# Fitting a helical minibinder to a plant ADP-ribosyl cyclase

A site that mixes oily side chains with polar and charged ones poses a chemical problem: a binder must shield the nonpolar surface from water without stranding polar groups. Here the site belongs to an ADP-ribosyl cyclase/cyclic ADP-ribose hydrolase from the Pentapetalae, possibly one domain of the protein. The binder has 89 residues and meets it with two helices.

Target sequence: MDHESSLSIPQHSYHVFLSFRGTDTRKNFTDHLYMALVQAGIRTFRDDDEIERGKNIWDEIEKVIFHQSKISIIVFSKDYASSKWCLNELVKIMEHRKSSQHNVLPVFYDVDPSQVKKQTGSYAEAFARHEKTFKFEMDMVQKWRAALKEVVDLGGMVLQDRYI

Starting binder: SELEELKRILHRLKKGKKKYKRAGDKIDKRMKEKVKIAKEKGLKEAEKKYRRKRAIFRTGMSNALNVIDGVSKLFEKMIKKEEKKEKAR

Computed backbone of the complex, before any changes:
């Protein structure tokens, strides 16, 4: 590695912030999208929620969301809501959108937007677990639910994992 | 300027889409050849594995290219908004 041997977030501007559930989409979709963007010269931050990170990385993620990216792409998938990391990230992205004209592109990868908005199916199961785990932090859980409802109203792209 | 930067990003997205598709088509041809060789040698389990890997690759590439189009449309809207802002000054 030349000058960039660190995993820390650089001080430079990003164009795209990419939020996704790594176990659902990394190899089947998100790696393709990331590579296409980077090869086009689009500076892209790929936040893989499966990578264990120190607490300081949250401060750097917030900087990228609020100050260093022009758009966020949020890839919703079957188990996106199972991840506290993904849900916290979603809340931050939606707060930034409201406070400053940050643009958000929701992508519904093999998941129905209505399932995301109403938190049914796998999303209902995830929230049942969260309500037990975080029963003393229900304000946080309700922020997660509200962000999911709100993000669907932005519209977005509906994709399937099969194309003809 | 902000407008010029947005226009550069959009230009890169459109050129990058074409470049990524061409590179992906080359990879797909190599995967297709691996499937053919496995079939010719009667290696049924290898053939099934290569066919599945190729299908996953093709789907992922197609979905990524579609999202690049969606990102491009979002930048087109941002450019139009910025053009109106500069005209109002």
């Amino acid at each position: 590695m030349d000058h960039e041997s660190s995993l820390s977030i650089p001080q430079h501007s990003y164009h795209v912030f990419l939020s996704f559930r790594g176990t659902d989409t990394r190899k089947n979709f998100t790696d393709h999208l990331y590579m296409a963007l980077v090869q086009a010269g689009i500076r892209t931050f790929r936040d893989d929620d499966e990578i264990e990170r120190g607490k300081n990385i949250w401060d750097e993620i917030e900087k990228v969301i609020f100050h260093q990216s022009k758009i966020s792409i949020i890839v919703f998938s079957k188990d996106y809501a199972s991840s506290k990391w993904c849900l916290n990230e979603l809340v931050k992205i939606m707060e930034h959108r409201k406070s400053s004209q940050h643009n958000v592109l929701p992508v519904f990868y093999d998941v129905d937007p209505s399932q995301v908005k109403k938190q049914t199916g796998s999303y209902a199961e995830a929230f049942a677990r969260h309500e037990k785990t975080f029963k003393f932090e229900m304000d946080m859980v309700q922020k997660w639910r509200a962000a999911l409802k709100e993000v669907v109203d932005l519209g977005g792209m509906v994709l399937q994992d099969r194309y003809i | 300027s902000e407008l010029e930067e947005l226009k550069r990003i959009l230009h890169r997205l459109k050129k990058g889409k074409k470049k990524y598709k061409r590179a992906g088509d080359k990879i797909d041809k190599r995967m297709k050849e691996k499937v053919k060789i496995a079939k010719e040698k009667g290696l049924k389990e290898a053939e099934k594995k290569y066919r599945r890997k190729r299908a996953i690759f093709r789907t992922g590439m197609s979905n990524a290219l579609n999202v690049i189009d969606g990102v491009s449309k979002l930048f087109e809207k941002m450019i139009k908004k910025e053009e109106k802002k500069e005209k109002a000054r």

Every structure, and every gain, loss or preservation of binding, is computed rather than measured. Each mutant is compared with the template, the best design so far. Mutated residues always belong to the binder, and the partners they touch to the target.

## 1. A23Q, M61Y, K81E

Ala23, in helix 1, has no steady partner. In helix 2, Met61 grazes the target's His32 and Lys81 its Gln101. This mutant's predicted affinity stays about level with the template, which is retained.

Gln23 hydrogen-bonds to Gln39, Tyr61 still only grazes His32, and Glu81 loses contact. The new bond may add little because both glutamines could bond to water instead.

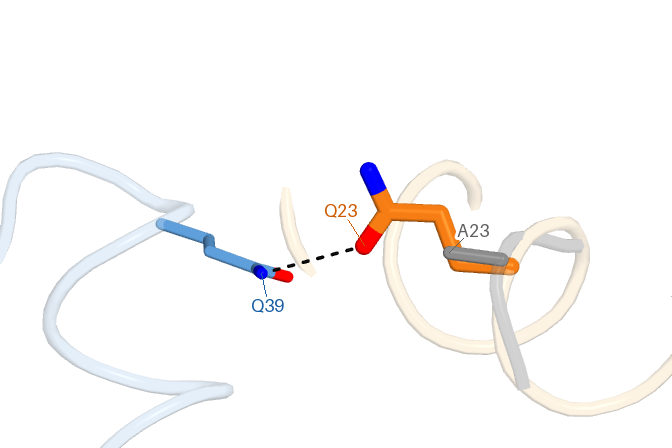
A23Q beside the target's Gln39, with the old side chain gray, the new one orange and target residues blue. Here and below, any dashes link polar atoms that lie close in one sampled model; a bond that most other predictions lack is treated as absent in the text.

## 2. Y20I, G70A

Tyr20, in helix 1, hydrogen-bonds to the target's His32 and packs against His32, Met35 and Ala36. Gly70, in helix 2, lies lightly against Leu105 and Met157. The predicted effect on affinity is strongly detrimental.

Ala70 packs against both neighbors, but Ile20 reaches only Ala36 and Gln39. Lacking a ring and hydroxyl, isoleucine cannot engage His32 as tyrosine does, which plausibly contributes to the loss.

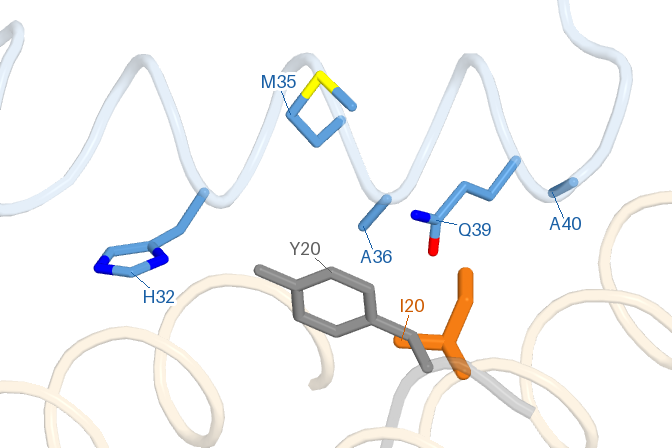
Y20I with the target's His32, Met35, Ala36, Gln39 and Ala40.

## 3. Y20I, L74T, K81D

Tyr20 is again taken from the target's His32. Leu74, in helix 2, rests on Ile71 and Asn103, and Lys81 brushes Gln101. In predicted binding, the advantage goes to the template.

Thr74 keeps leucine's partners, Asp81 has none, and Ile20 packs only on Ala36. Two losing mutants now share Y20I, casting suspicion on it, though neither isolates it.

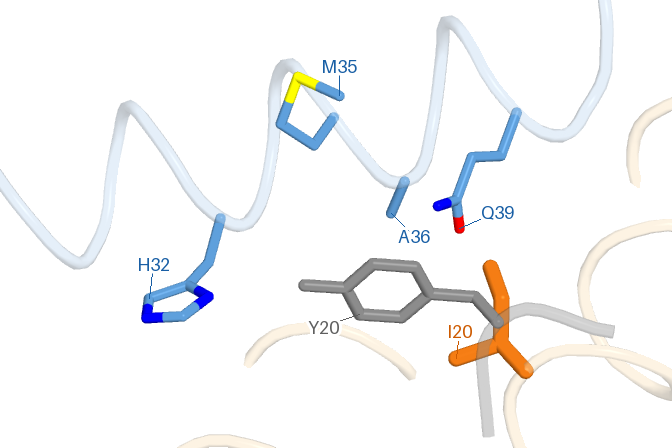
Y20I with the target's His32, Met35, Ala36 and Gln39.

## 4. I9L, F57S, S62L

Ile9, in helix 1, packs against the target's His15 and Lys70. In helix 2, Phe57 rests on His32 and Ser62 has no steady partner. The computed verdict is improved binding, and all three mutations enter the template.

Leu9 adds Ile42 to its contacts and Leu62 reaches Tyr163, while Ser57 largely withdraws from His32. Tyr20 stops packing on His32 but keeps a hydrogen bond to it. The leucines' added nonpolar coverage may outweigh these losses.

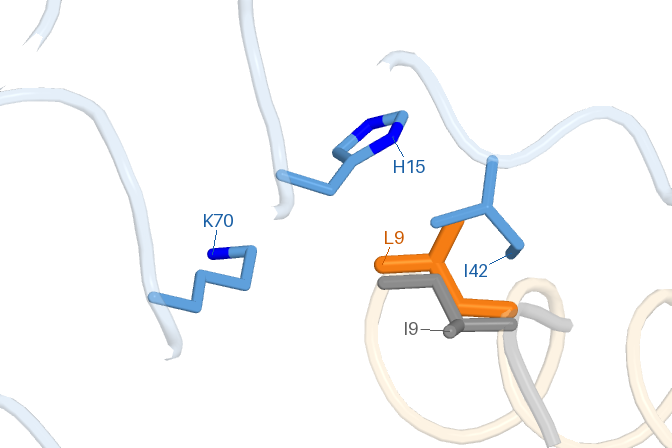
I9L with the target's His15, Ile42 and Lys70.

## 5. L9F, R12L, K85L

Leu9 contacts the target's His15, Ile42 and Lys70, and nearby Arg12 hydrogen-bonds to the backbone of Gly41. Lys85, late in helix 2, has no steady partner. The model suggests this mutant may well bind less tightly than the template.

Phe9 keeps only His15, Leu12 cannot make the hydrogen bond, and Leu85 merely brushes Gln101. Extra hydrophobicity seems of little use unless it fits.

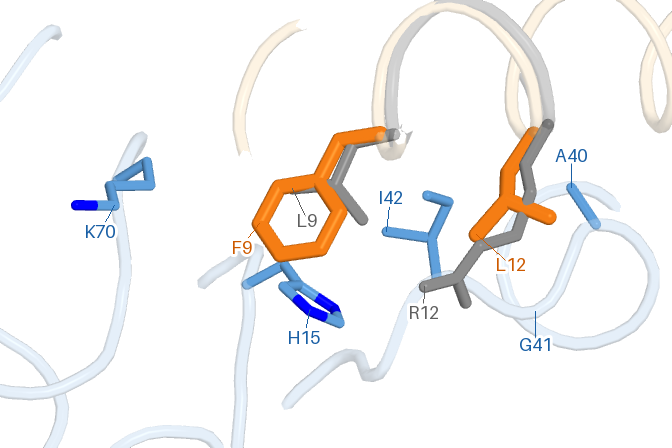
L9F and R12L with the target's His15, Ala40, Gly41, Ile42 and Lys70.

## 6. E2W, A64G

Glu2, at the start of helix 1, forms a salt bridge with the target's Lys70. Ala64, in helix 2, packs against His32 and Leu33. Predicted affinity sinks far below the template.

Trp2 lies against Lys70 without balancing its charge, and the binder's Glu5 also loses its bridge to that lysine. Gly64 has no steady contact. Removing alanine's methyl probably leaves a gap and may loosen the helix.

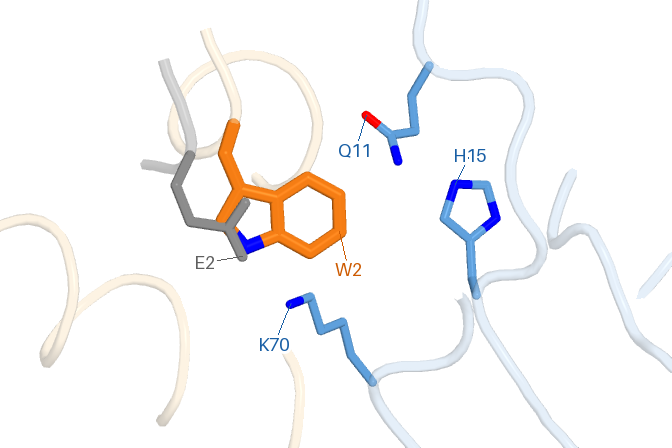
E2W with the target's Gln11, His15 and Lys70.

## 7. M61E, N66I

Both positions lie in helix 2, where Met61 grazes the target's His32 and Asn66 skims Met157 and Leu159. The expected effect on affinity is beneficial, and this mutant becomes the template.

Glu61 packs against His32 and Ile66 against Leu159, while Tyr20 gains Met35 and Gln39. Isoleucine should suit these oily neighbors better than an amide does, although the two mutations cannot be credited separately.

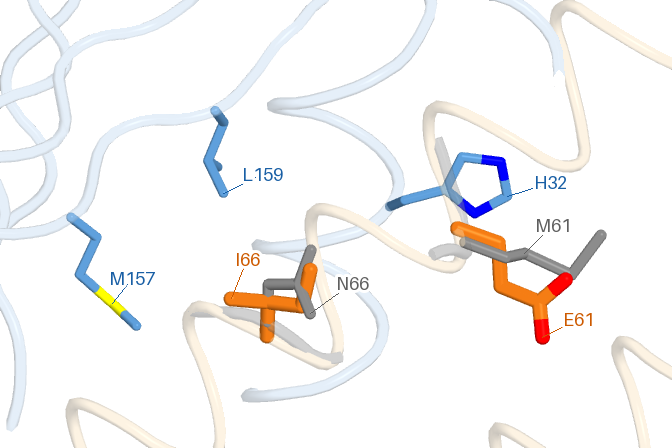
N66I and M61E with the target's His32, Met157 and Leu159.

## 8. A55M, L62F, I68F

Along helix 2, Ala55 touches the target's Tyr163, Leu62 now touches Ile164, and Ile68 packs against Leu33, Ala36 and Leu37. The binding prediction favors the template.

Met55 moves to Ile164, Phe62 loses contact, and Phe68 exchanges Leu33 for Ala40. The larger side chains apparently fit less well, and Tyr20 also loses Met35 and Gln39.

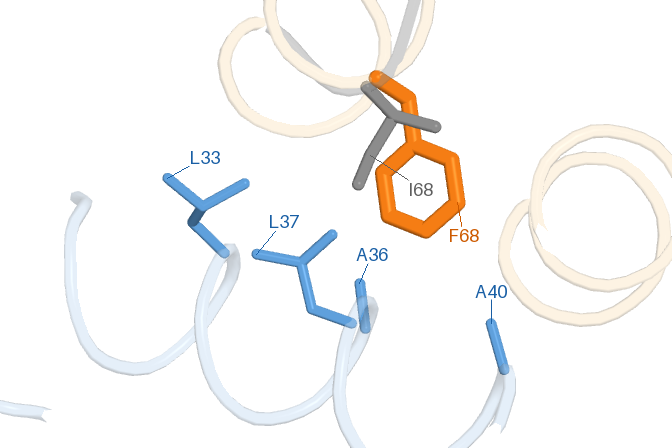
I68F with the target's Leu33, Ala36, Leu37 and Ala40.

## 9. A64L, I68V

Ala64 sits against the target's Phe29, His32 and Leu33, one helical turn from Ile68 on Leu33, Ala36 and Leu37. The predicted verdict is reduced binding.

Leu64 shifts to Leu33 and Ala36, while Val68 only grazes Ala36. Enlarging one residue and shrinking its neighbor fails to preserve the packing, suggesting that where the volume sits matters.

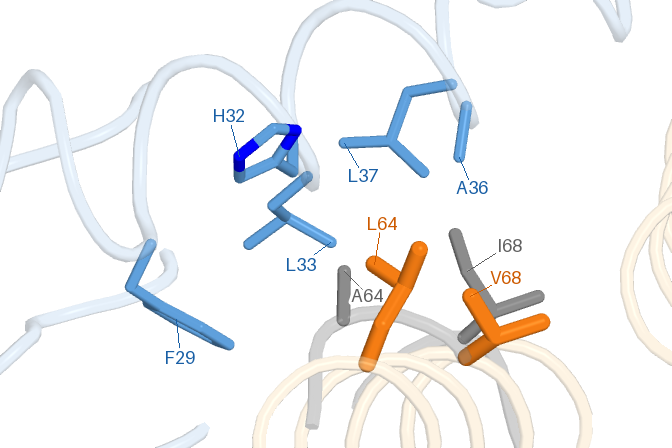
A64L and I68V with the target's Phe29, His32, Leu33, Ala36 and Leu37.

## 10. L13E, Y20S, F75M

Leu13, in helix 1, lightly touches the target's Leu37, Ala40 and Ile42. Tyr20 bonds to His32 and covers Met35, Ala36 and Gln39, while Phe75, in helix 2, rests on Ile71. As modelled, this mutant may well bind far less tightly than the template.

Ser20 bonds to Gln39 but loses the ring's packing, and Met75 scarcely reaches Ile71. Glu13 presses a charged group against nonpolar Ala40 and Ile42, probably at a cost in lost hydration.

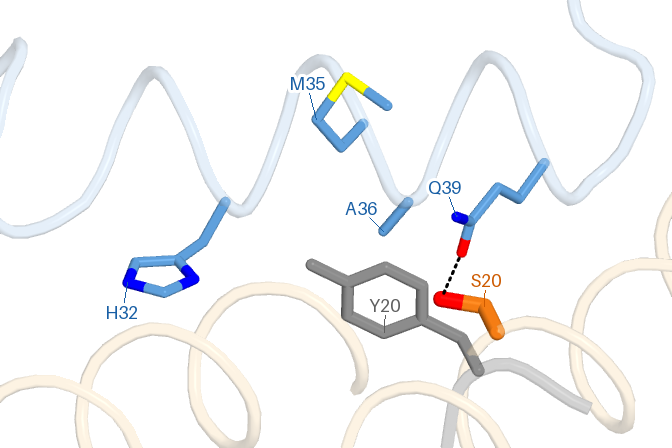
Y20S with the target's His32, Met35, Ala36 and Gln39.

## 11. T59W, I68Y, V71W

In helix 2, Thr59 packs against the target's Asp161 and Arg162 and bonds to the latter's backbone. Ile68 covers Leu33, Ala36 and Leu37, and Val71 meets Ile73. Computed affinity falls far below the template.

The mutant cannot be placed reliably on the target, so its contacts are unknown. Three large aromatics may simply overcrowd the interface.

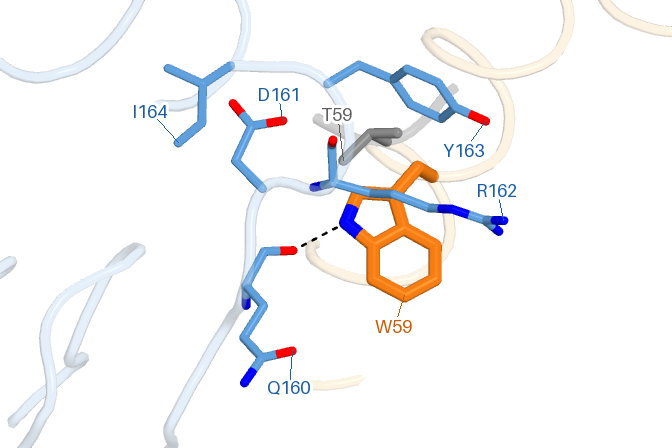
T59W with the target's Gln160, Asp161, Arg162, Tyr163 and Ile164.

## 12. E61L, N63D

Glu61 rests on the target's His32. Asn63, also in helix 2, packs against Phe29, Tyr109 and Leu159 and bonds to the backbone of Gln160. No effect on affinity is expected, and the template stands.

Leu61 still contacts His32, so charge appears optional there. Asp63 gains a salt bridge with Arg162 but loses the Gln160 bond, while Thr59 loses its bond to Arg162. These exchanges may roughly cancel.

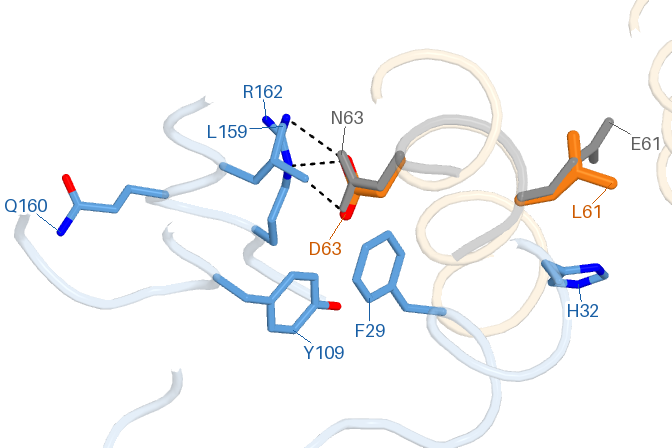
N63D and E61L with the target's Phe29, His32, Tyr109, Leu159, Gln160 and Arg162.

## 13. E2D, R12Q, K81T

Glu2 pairs with the target's Lys70, Arg12 bonds to the backbone of Gly41, and Lys81 now bonds to Gln101. Predicted binding is a tie, leaving the template unchanged.

Asp2 and Thr81 lose contact, while Gln12 bonds to the backbone of Ala40. The contacts at positions 2 and 81 thus seem dispensable, and glutamine may substitute for arginine as a hydrogen-bond donor.

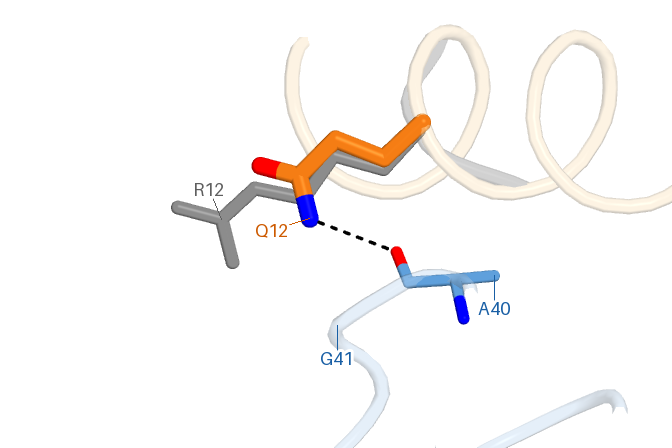
R12Q with the target's Ala40 and Gly41.

## 14. Y20I, V67N, L74M

Tyr20 bonds to the target's His32, and Leu74 touches Ile71. Val67, in helix 2, nestles among Phe29, Leu33, Ile73 and Val107. The computed verdict is greatly reduced binding.

Met74 extends to Asn103 and Leu105, but Ile20 retains only Ala36. Asn67 sits against Phe29, Leu33 and Met157, where its amide finds no hydrogen-bond partner. Burying it probably compounds the loss of tyrosine.

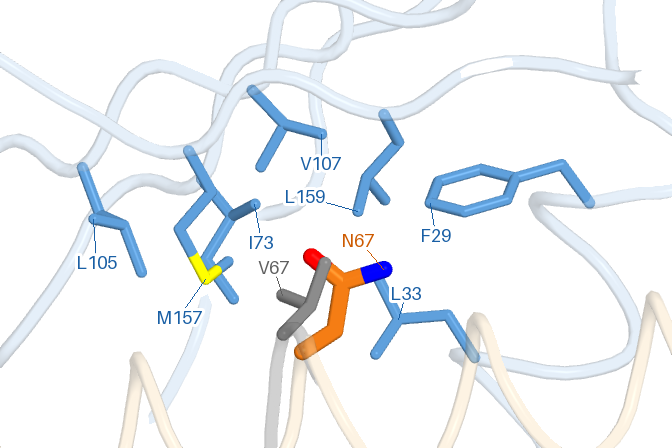
V67N with the target's Phe29, Leu33, Ile73, Leu105, Val107, Met157 and Leu159.

## 15. V67A, L74V, F75W

Val67 occupies the same nonpolar hollow, while Leu74 and Phe75 both rest on the target's Ile71. By prediction, this mutant may well bind as tightly as the template, which is kept.

Ala67 retains Phe29 and Leu33, and Val74 touches Ile71 and Asn103. Trp75 spreads across Val16, Ile42, Lys70 and Ile71, perhaps compensating for the smaller side chains. Position 67 may tolerate shrinking better than polarity.

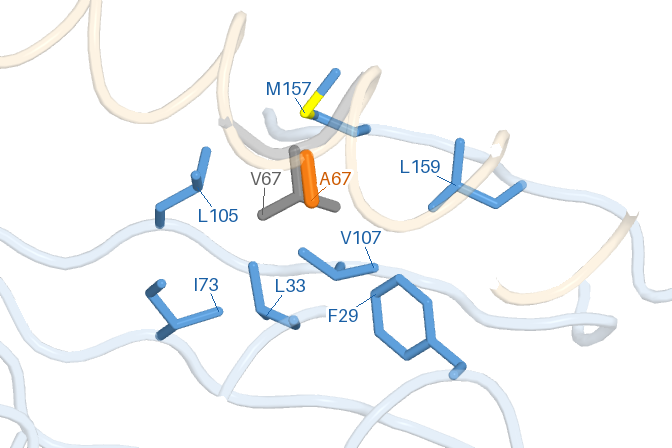
V67A with the target's Phe29, Leu33, Ile73, Leu105, Val107, Met157 and Leu159.

## 16. Y20W, R58K, A64E

Tyr20 bonds to the target's His32, and Ala64 packs against Phe29, His32 and Leu33. Arg58, in helix 2, has no steady partner. Predicted affinity drops far below the template.

Lys58 remains out of contact. Trp20 touches only Ala36, so an aromatic ring alone seems insufficient. Glu64 keeps only His32, and is probably too long and polar for alanine's place.

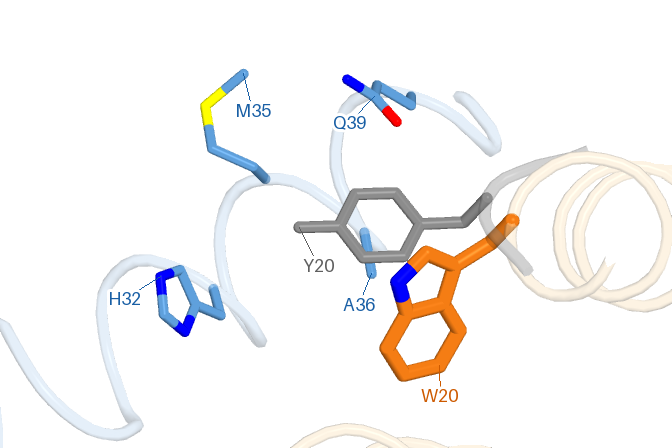
Y20W with the target's His32, Met35, Ala36 and Gln39.

## 17. E2H, L13Q, A55L

Glu2 pairs with the target's Lys70, Leu13 brushes Leu37, Ala40 and Ile42, and Ala55 touches Tyr163. The expected effect on affinity is severely detrimental.

His2 and Leu55 make only glancing contacts. Gln13 packs against Ala40 and Ile42 and gains a backbone bond to Ala40, but Arg12 loses its bond to Gly41. As with Glu13, a polar group may suit this patch poorly, though the contacts do not fully explain so large a loss.

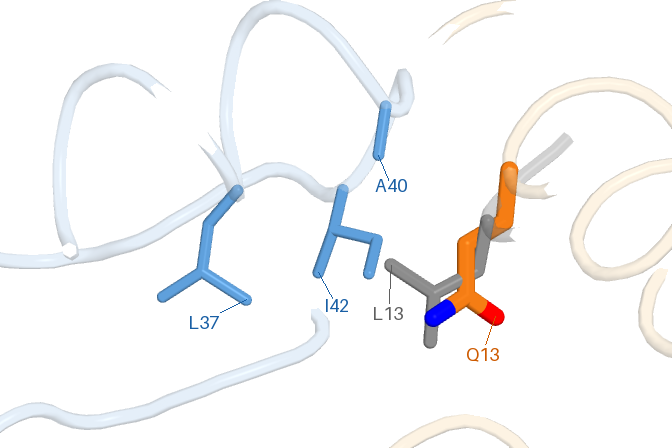
L13Q with the target's Leu37, Ala40 and Ile42.

## 18. L9I, Y20L, E61Q

Leu9 contacts the target's His15, Ile42 and Lys70, while Tyr20 and Glu61 both engage His32. In predicted binding, the template holds a large advantage.

Ile9 keeps only His15. Leu20 packs against Ala36 and Gln39 without bonding to His32, which Gln61 merely grazes. Weakening the hold on that histidine from both helices is a likely cause.

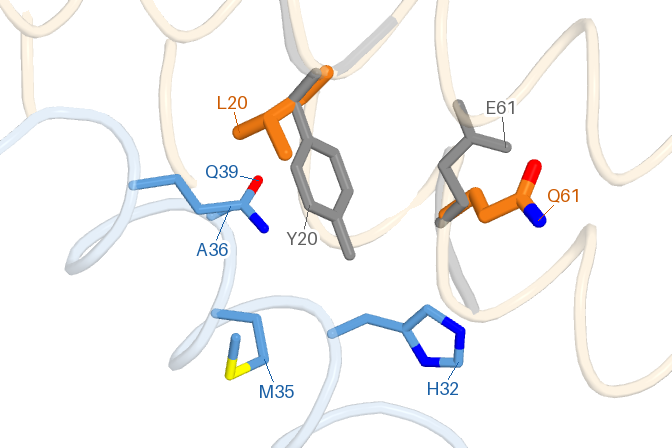
Y20L and E61Q with the target's His32, Met35, Ala36 and Gln39.

## What the target wants

The best design is mutant 7, carrying I9L, F57S, M61E, S62L and N66I. It is predicted to bind better than the starting design, with a confidently modelled interface.

Final binder: SELEELKRLLHRLKKGKKKYKRAGDKIDKRMKEKVKIAKEKGLKEAEKKYRRKRAISRTGELNALIVIDGVSKLFEKMIKKEEKKEKAR

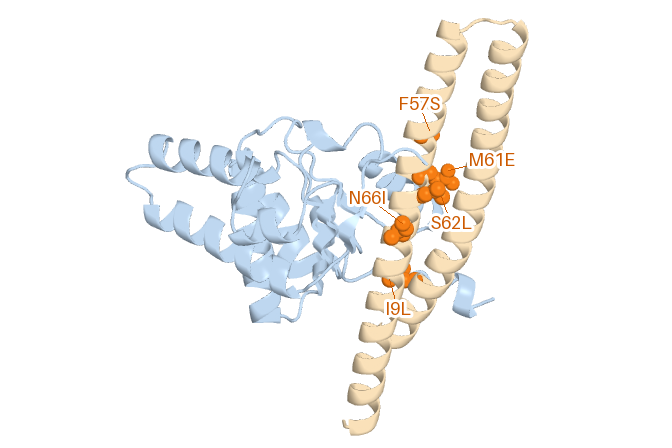
The whole final complex, with the target pale blue, the binder pale orange and side chains that differ from the start as orange spheres.

Because mutations came in groups, preferences at single positions are inferences. The predictions favor a compact nonpolar face on helix 2: binder Ala64, Val67, Ile68 and Val71 against the target's Phe29, Leu33, Ala36, Leu37, Ile73 and Val107. Binder Leu62 and Ile66 extend this face to the target's Ile164 and Leu159, while Thr59 and Asn63 bond to the backbone of its Arg162 and Gln160.

On helix 1, the predictions favor tyrosine at position 20, pairing ring packing with a hydrogen bond to the target's His32; every mutant that replaces it fares worse. They also favor leucine at 9, a hydrogen-bond donor at 12 and a nonpolar residue at 13. Positions 61 and 81 appear more permissive.

The changes to avoid, by these predictions, are polar groups at 13 or 67, either shrinking or enlarging Ala64 and Ile68, and crowding helix 2 with large aromatics at 59, 68 and 71.